A tryptophan sits at one end of the strand that runs through the binding site on this 4Fe-4S ferredoxin from Pseudomonadota, with valines and charged residues nearby. The site was addressed with a 74-residue minibinder. All structures and effects on binding described here came from computational prediction, not from laboratory measurement.

Target sequence: MRVYAMVIDTNLCIGCGDCVVACKTENKLPAGLNRDWVVEATRGRYPDLTTEFRSERCNHCTHATCVHACPTGATYLWQNTNIVLVEPNKCTGCKACIVACPYDARLIMTPSGYVDKCTFCHHRVEKGDDPACVSACPTRCMHFGLLSDPQSTVSRLLATRRHKALLEETGNEPQVYYLT

Starting binder sequence: MKRKIKLSPEEKKAILEAFIKDISGAKVYLLKDGEFIVRYRKRGGRRFEFYFEPEEDFDILLLKIEKLLKRIKR

This is the structural model for those sequences.
């Protein structure tokens, strides 16, 4: 399996939302619907509060519970990769995948009722381009590539920098990593 | 006053969930290290997380959460 990963340096994120705008523009998403988002995270006790930002999306898990939950195969792995896609023609709108996903990474398209999500911009990745959110980041905090290639930028970043992924304890093996 | 009534992390989570149940888009998560996250998903491309220590005074914690959620809903 070829494993694609995204590595996001939260130290560089300014919370601008350009990743969200780029995703909506690239993927022609309707107003109010988003495949990615910026989390504003607040920690600490007054007056020592800190606010940090991070860009989030579907984690394209290698042990994807959403794929196993889908009764029709509408949620599936793209080719021999970890990229999780949704085939609208097979989606019944049952929402089993939404219940199974611990990240709240899926959305419901209106008015069709189909489930939608981040695709890692596989249409760009096929052409050797980065996802739109990666290309649009003004601080260049996001990196994308093959984790299965030990020479890739994402592999080198994870080997040399402190990092975490969201909800690792689920065993889903999320493939979006955050540099701390 | 020296000793506090000690609630389990799961009891605290349940009380927090009941406290915010009328606030659409809000959820409580309990992490392995005992931290709580109150997560609020607003329409658009922004979500909010508030991290709380398990040893924080729970009554004060509830007041903080109520104030924060009311502010970001506006």
């Amino acid at each position: 399996m070829r494993v694609y990963a995204m590595v996001i340096d939260t130290n560089l994120c300014i919370g601008c939302g350009d990743c969200v705008v780029a995703c909506k523009t690239e993927n022609k998403l309707p107003a109010g619907l988003n495949r990615d988002w910026v989390v504003e995270a607040t920690r600490g006790r007054y007056p020592d509060l800190t606010t940090e930002f991070r860009s989030e999306r579907c984690n394209h898990c290698t042990h994807a519970t959403c794929v196993h939950a889908c009764p029709t195969g509408a949620t599936y792995l793209w080719q021999n990769t970890n990229i999780v896609l949704v085939e609208p023609n097979k989606c019944t709108g049952c929402k089993a995948c939404i219940v199974a996903c611990p990240y709240d990474a899926r959305l419901i398209m209106t008015p069709s009722g189909y489930v939608d999500k981040c695709t890692f911009c596989h249409h760009r990745v096929e052409k050797g381009d980065d996802p739109a959110c990666v290309s649009a980041c003004p601080t260049r905090c996001m990196h994308f590539g093959l984790l299965s290639d030990p020479q890739s930028t994402v592999s080198r970043l994870l080997a040399t920098r402190r990092h975490k992924a969201l909800l690792e304890e689920t065993g889903n093996e999320p493939q979006v990593y955050y540099l701390t | 006053m020296k000793r506090k009534i000690k609630l389990s992390p799961e009891e605290k989570k349940a009380i927090l969930e009941a406290f915010i149940k009328d606030i659409s888009g809000a959820k409580v998560y309990l992490l392995k290290d005992g931290e709580f996250i109150v997560r609020y998903r607003k329409r658009g491309g922004r979500r909010f997380e508030f991290y709380f220590e398990p040893e924080e005074d729970f009554d004060i914690l509830l007041l903080k959460i109520e104030k924060l959620l009311k502010r970001i809903k506006r």

In the starting model, the binder's third strand paired with the target's backbone at Val38, Glu40 and Thr42. Each mutant was compared with the parent sequence, meaning the best design up to that point.

After E49G, the binder was predicted to bind much more loosely. Its Glu49, in the middle of the third strand, had lain against target Val39 and Ala41, formed a salt bridge with Arg54, and made backbone hydrogen bonds to Glu40 and Thr42. The mutant could not be placed reliably on the target. Glycine removes the side chain and favors strands poorly, so both packing and pairing probably suffered.

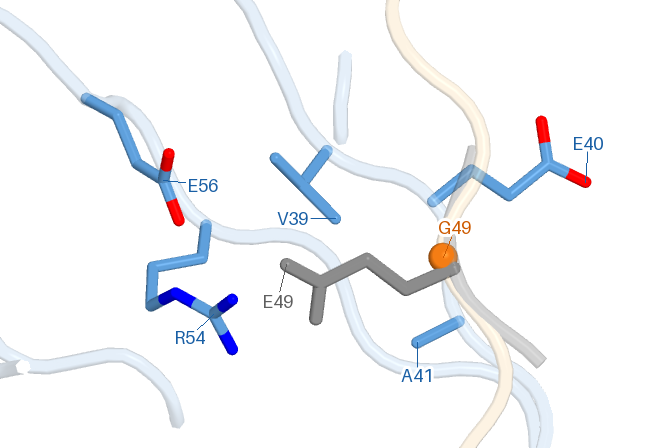
E49G near target Val39, Ala41 and Arg54, with the old side chain in gray, the new one in orange and target residues in blue. Only one of the repeated predictions is pictured each time, with dashes for its possible hydrogen bonds; only those that persist from model to model count as bonds in the text.

With R41Y, Y51Q and E56Q together, predicted binding moved downward. On the binder's second strand, Tyr41 only grazed target Asp104, with which arginine had formed a salt bridge. Gln51 preserved the third strand's contacts with target Thr42 and Arg43, while Gln56, in a loop, added a hydrogen bond to the backbone of target Gly44. The lost charge pair was a plausible cause, but was not isolated.

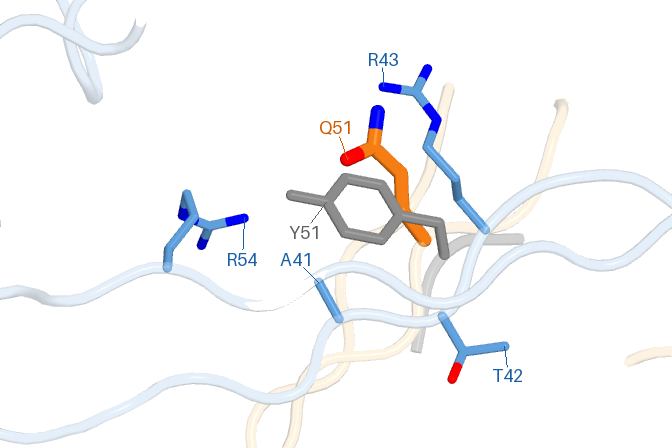
Y51Q beside target Thr42 and Arg43.

Relative to the parent sequence, K27D, K32H and Y51N gave a poorer predicted binder. Position 27, on the first strand, lost a marginal contact with target Asp104, and loop position 32 made no lasting contact with either side chain. Asn51 still met target Thr42 and Arg43. The contacts explained little, although an aspartate near Asp104 might have been repelled.

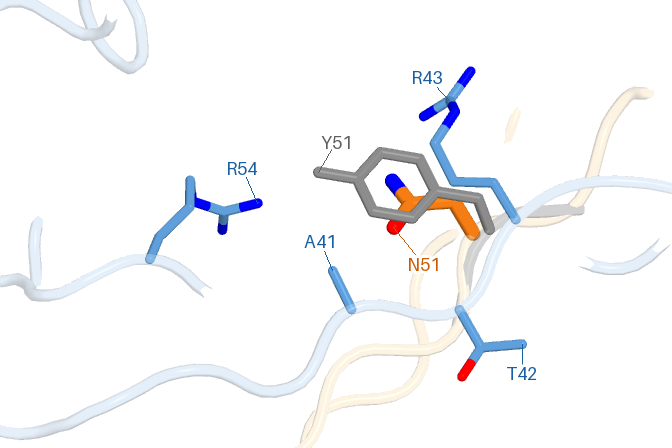
Y51N beside target Thr42 and Arg43.

For the mutant carrying I5E, D57T and R71K, predicted affinity improved greatly. Loop positions 5 and 57 stayed clear of the target. Lys71, on the second helix, formed a salt bridge with target Glu40 and rested on Thr42, whereas arginine had made no stable contact. Binder Ile60 and Leu63 also settled against target Tyr46, and binder Tyr51 gained a hydrogen bond to Arg43. The helix appeared to have become a second binding surface, though no single mutation could be credited. All three were carried forward.

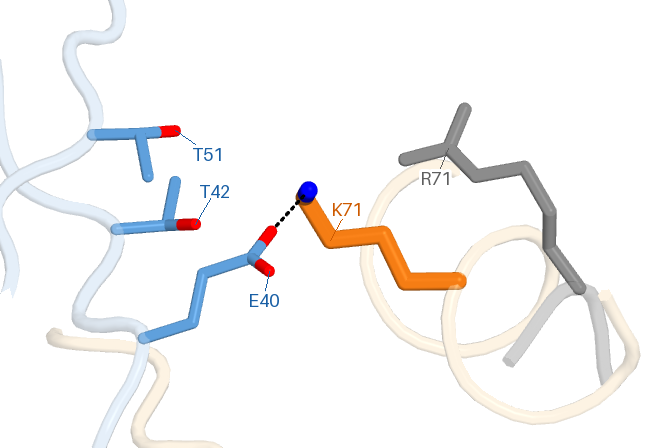
R71K near target Glu40 and Thr42.

When the binder was modified through F48I, its predicted affinity rose. Phe48, on the third strand, had pressed against target Glu40, which the smaller isoleucine scarcely reached. Glu40 exchanged its salt bridge with binder Arg46 for one with Arg74, and Arg46 gained a hydrogen bond to the backbone of target Cys16. Binder Glu35 lost its pairing with target Arg43. A β-branched residue suits a strand and may have left more room around Glu40. This mutant became the parent sequence.

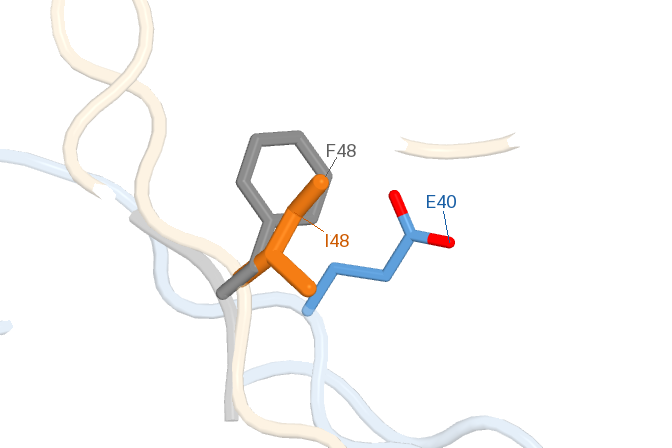
F48I next to target Glu40.

The predicted affinity conferred by E56Q alone trailed far behind that of the parent sequence. The binder's Glu56 had only brushed target Gly44, and glutamine leaned on target Arg45 instead. Despite two salt bridges gained elsewhere, the binder lost the Arg46–Cys16 and Tyr51–Arg43 hydrogen bonds and the contact of Ile60 with Tyr46. The negative charge may have helped position this loop beside the target's arginines.

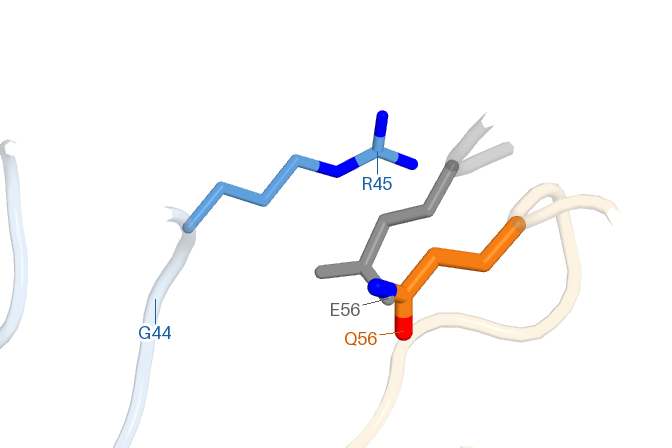
E56Q beside target Gly44 and Arg45.

After K67I, the binder was expected to bind about as before. Lys67, on the second helix, had skimmed target Tyr46 and Leu49, and isoleucine packed against Tyr46. Further nonpolar contact with this ring brought no evident benefit, and the mutation was not kept.

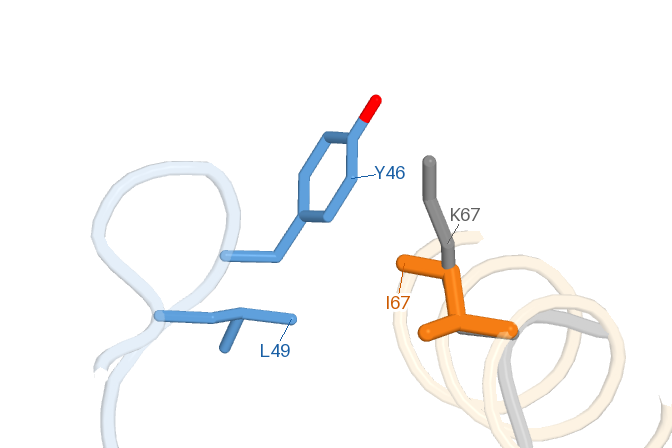
K67I near target Tyr46 and Leu49.

With K4H, P9A and E55N, predicted binding moved in neither direction. Binder positions 4 and 55 lay in loops and position 9 in the first helix, and none engaged the target before or after mutation. The parent sequence was retained.

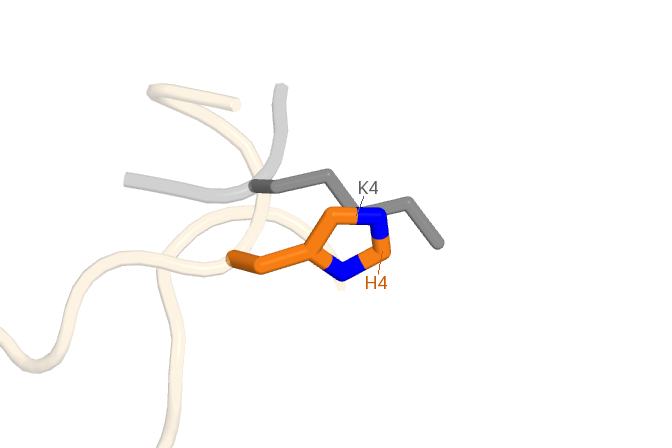
K4H, with no target residue close enough to be drawn.

Relative to the parent sequence, R39E gave a roughly equivalent predicted binder and was not adopted. Neither side chain at this second-strand position held a contact with the target. Binder Arg46 lost its bond to Cys16, and Arg47 its bonds to Asp104, which suggested that these particular interactions were dispensable here.

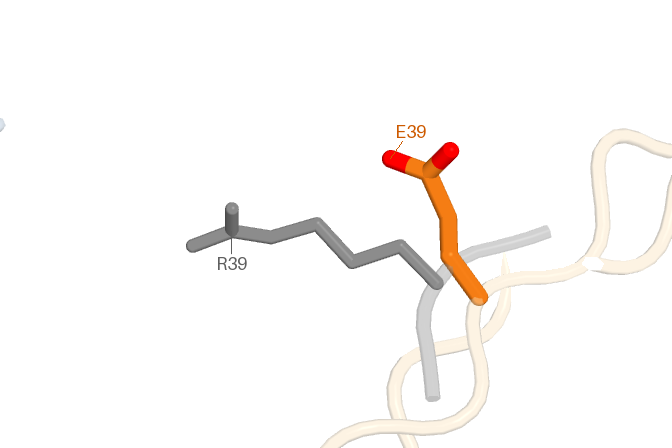
R39E, with no target residue near enough to be shown.

Under R74H, predicted affinity was essentially retained. The binder's terminal arginine had formed a salt bridge with target Glu40, and histidine did not replace it. Binder Lys71 already paired with that carboxylate, perhaps making a second partner redundant. The parent sequence again stood.

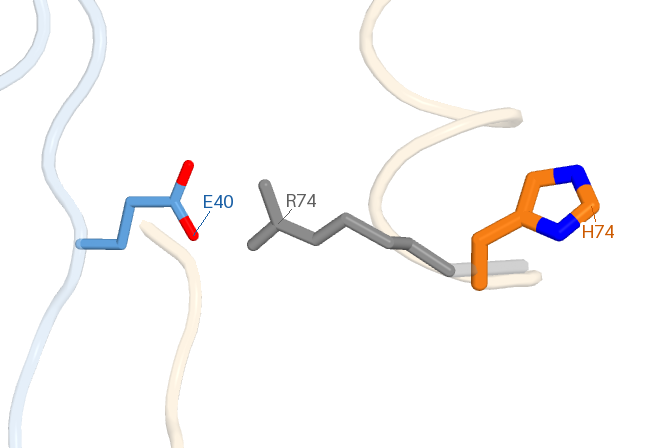
R74H near target Glu40.

When the binder was modified through E49N, F50L and E53K, its predicted affinity fell sharply. In the parent sequence, Glu49 had paired with target Arg54, Phe50 had covered Thr42, and Glu53, in the following loop, had formed a salt bridge with target Arg45. No dependable binding arrangement emerged for the mutant. Removing two acids that faced arginines, and making one of them a lysine, probably spoiled the charge complementarity, although the individual effects could not be separated.

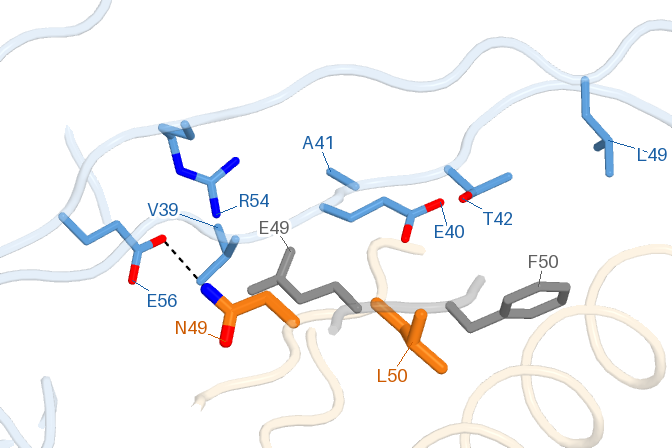
E49N and F50L near target Val39, Thr42 and Arg54.

The predicted affinity conferred by R41K, R46N and F50L trailed that of the parent sequence. Lys41 kept the salt bridge with target Asp104, and Leu50 still touched Thr42. Binder Arg46, at the start of the third strand, had reached the backbone of target Gly15 and Cys16, whereas the shorter asparagine bonded to Val38. Binder Gly45 lost its own backbone bond to Val38, and the Tyr51–Arg43 and Lys64–Tyr46 interactions weakened or disappeared. Reduced reach at position 46 may have contributed.

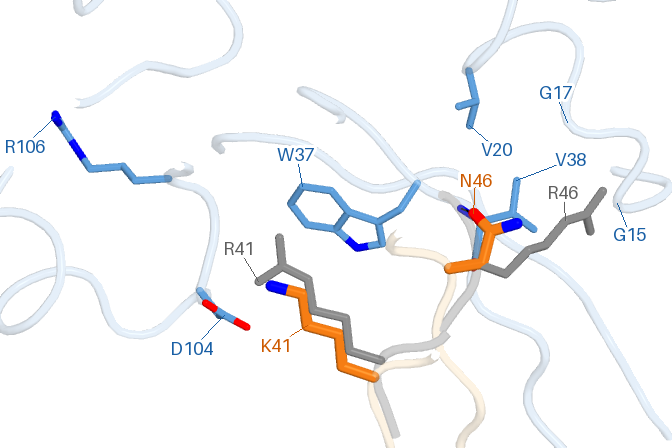
R46N and R41K near target Gly15, Val38 and Asp104.

After R46I, R47Q and K71G, the binder was predicted to bind far more loosely. Ile46, lacking side-chain hydrogen-bond donors, gave up the target's Gly15–Cys16 loop. Gln47 maintained strand pairing and contact with target Trp37 but lost Asp104, and Gly71 abandoned Glu40 and Thr42. Three positive charges had gone at once, and glycine may also have loosened the helix.

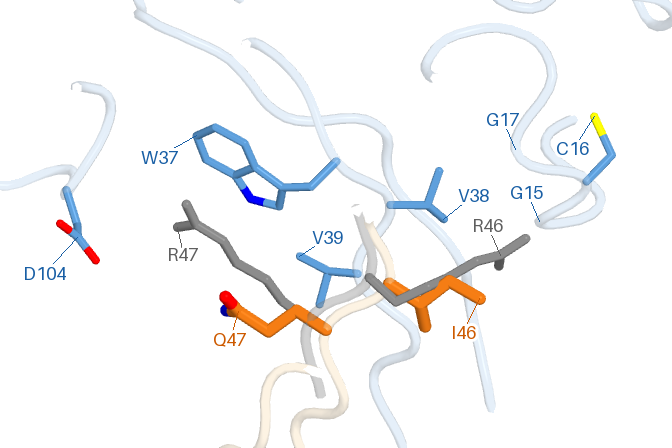
R47Q and R46I near target Gly15, Cys16, Trp37 and Asp104.

With R47N, E56L and R74N, predicted binding moved steeply downward. Asn47 still touched target Trp37, but lost arginine's interactions with Asp104 and its backbone bond to Val38. Neither Leu56 nor Asn74 engaged the target. Since the Arg74 salt bridge had earlier seemed expendable, frayed strand pairing and the missing acid at binder position 56 were the likelier causes.

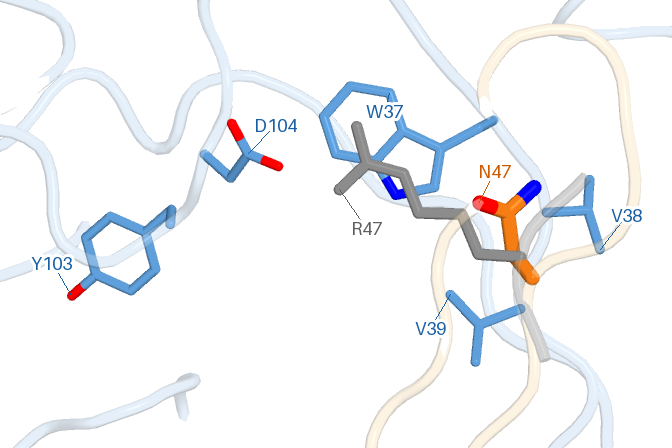
R47N near target Trp37, Val38 and Asp104.

Relative to the parent sequence, F50Q gave a much poorer predicted binder. Glutamine still lay against target Thr42, but the binder's Tyr51–Arg43 and Arg46–Cys16 hydrogen bonds and its Ile60–Tyr46 contact disappeared. The phenyl ring may have braced the third strand and second helix against the target in a way that a flexible polar side chain could not.

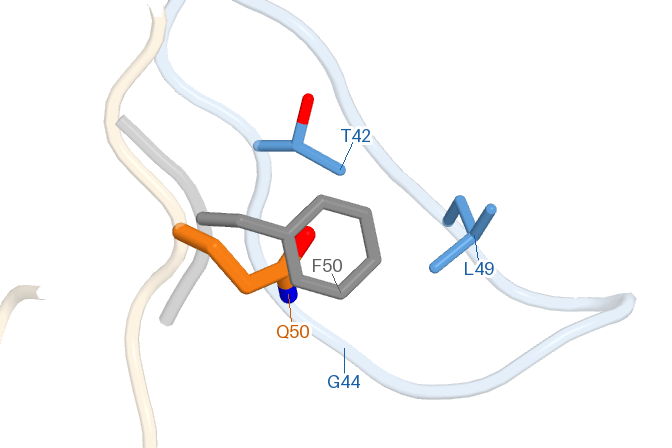
F50Q near target Thr42, Gly44 and Leu49.

Under G45S, R46H and F50H, predicted affinity was greatly diminished. Ser45, in the loop before the third strand, kept the backbone bond to target Val38 and added contacts with Val20 and Asn34. His46, however, no longer reached Gly15 or Cys16, and His50 hardly met Thr42. Binder Ile60 and Leu63 both left target Tyr46. This resembled the response to F50Q, though any of the three mutations could have contributed.

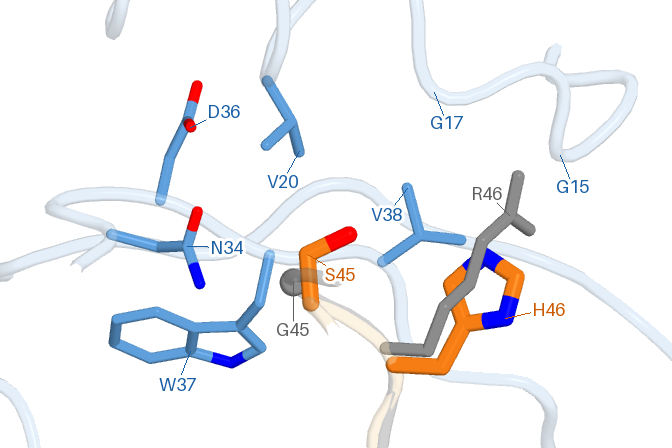
G45S and R46H near target Gly15, Val20, Asn34 and Val38.

When the binder was modified through K12M, its predicted affinity held about steady. Position 12, on the first helix, made no lasting target contact with either residue. The salt bridge from binder Arg74 to target Glu40 was lost, again without apparent cost, and the mutation was not kept.

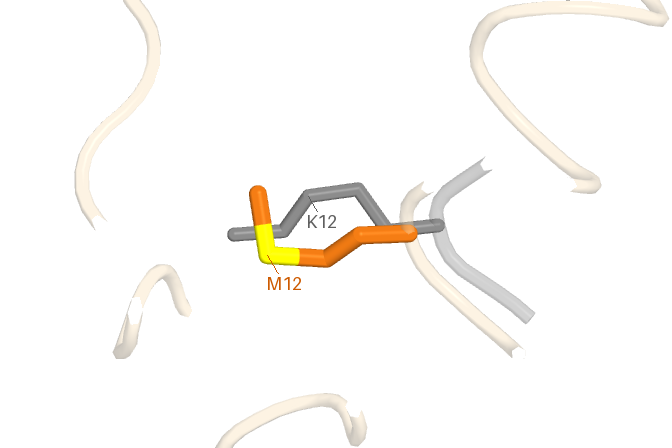
K12M, with no target residue within drawing distance.

The best design overall therefore carried I5E, F48I, D57T and R71K. Its interface was modelled with confidence, and it was predicted to bind far better than the starting design.

Final binder sequence: MKRKEKLSPEEKKAILEAFIKDISGAKVYLLKDGEFIVRYRKRGGRRIEFYFEPEETFDILLLKIEKLLKKIKR

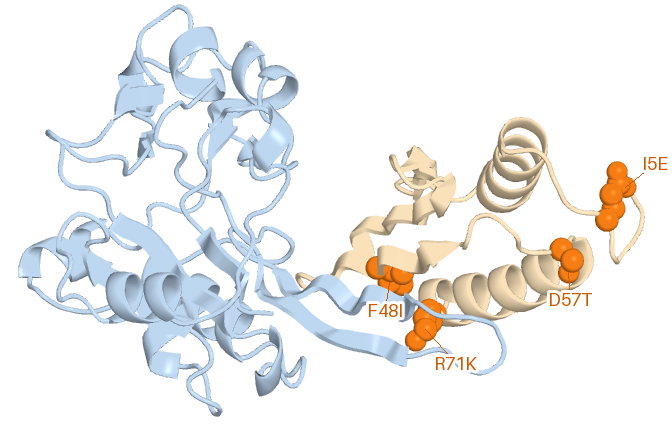
The final complex, with the target in pale blue, the binder in pale orange and side chains that differ from the start as orange spheres.

Taken together, the predictions favored a binder strand paired with target Val38, Glu40 and Thr42, supported by a helix laying Ile60 and Leu63 against target Tyr46. The clearest single-mutation evidence supported glutamate at binder position 49, facing Arg54, phenylalanine at 50, over Thr42, an acid at 56, and isoleucine over phenylalanine at 48. Combined mutants pointed less certainly to a positive residue at 41 for Asp104, arginine at 46 for the Gly15 loop, arginine at 47 beside Trp37, tyrosine at 51 and glutamate at 53 for Arg43 and Arg45, and lysine at 71 for Glu40. The models disfavored glycine at 49, polar replacements at 50, and stripping the charges that complemented either end of the site, while changes at 39, 67 and 74 made little predicted difference.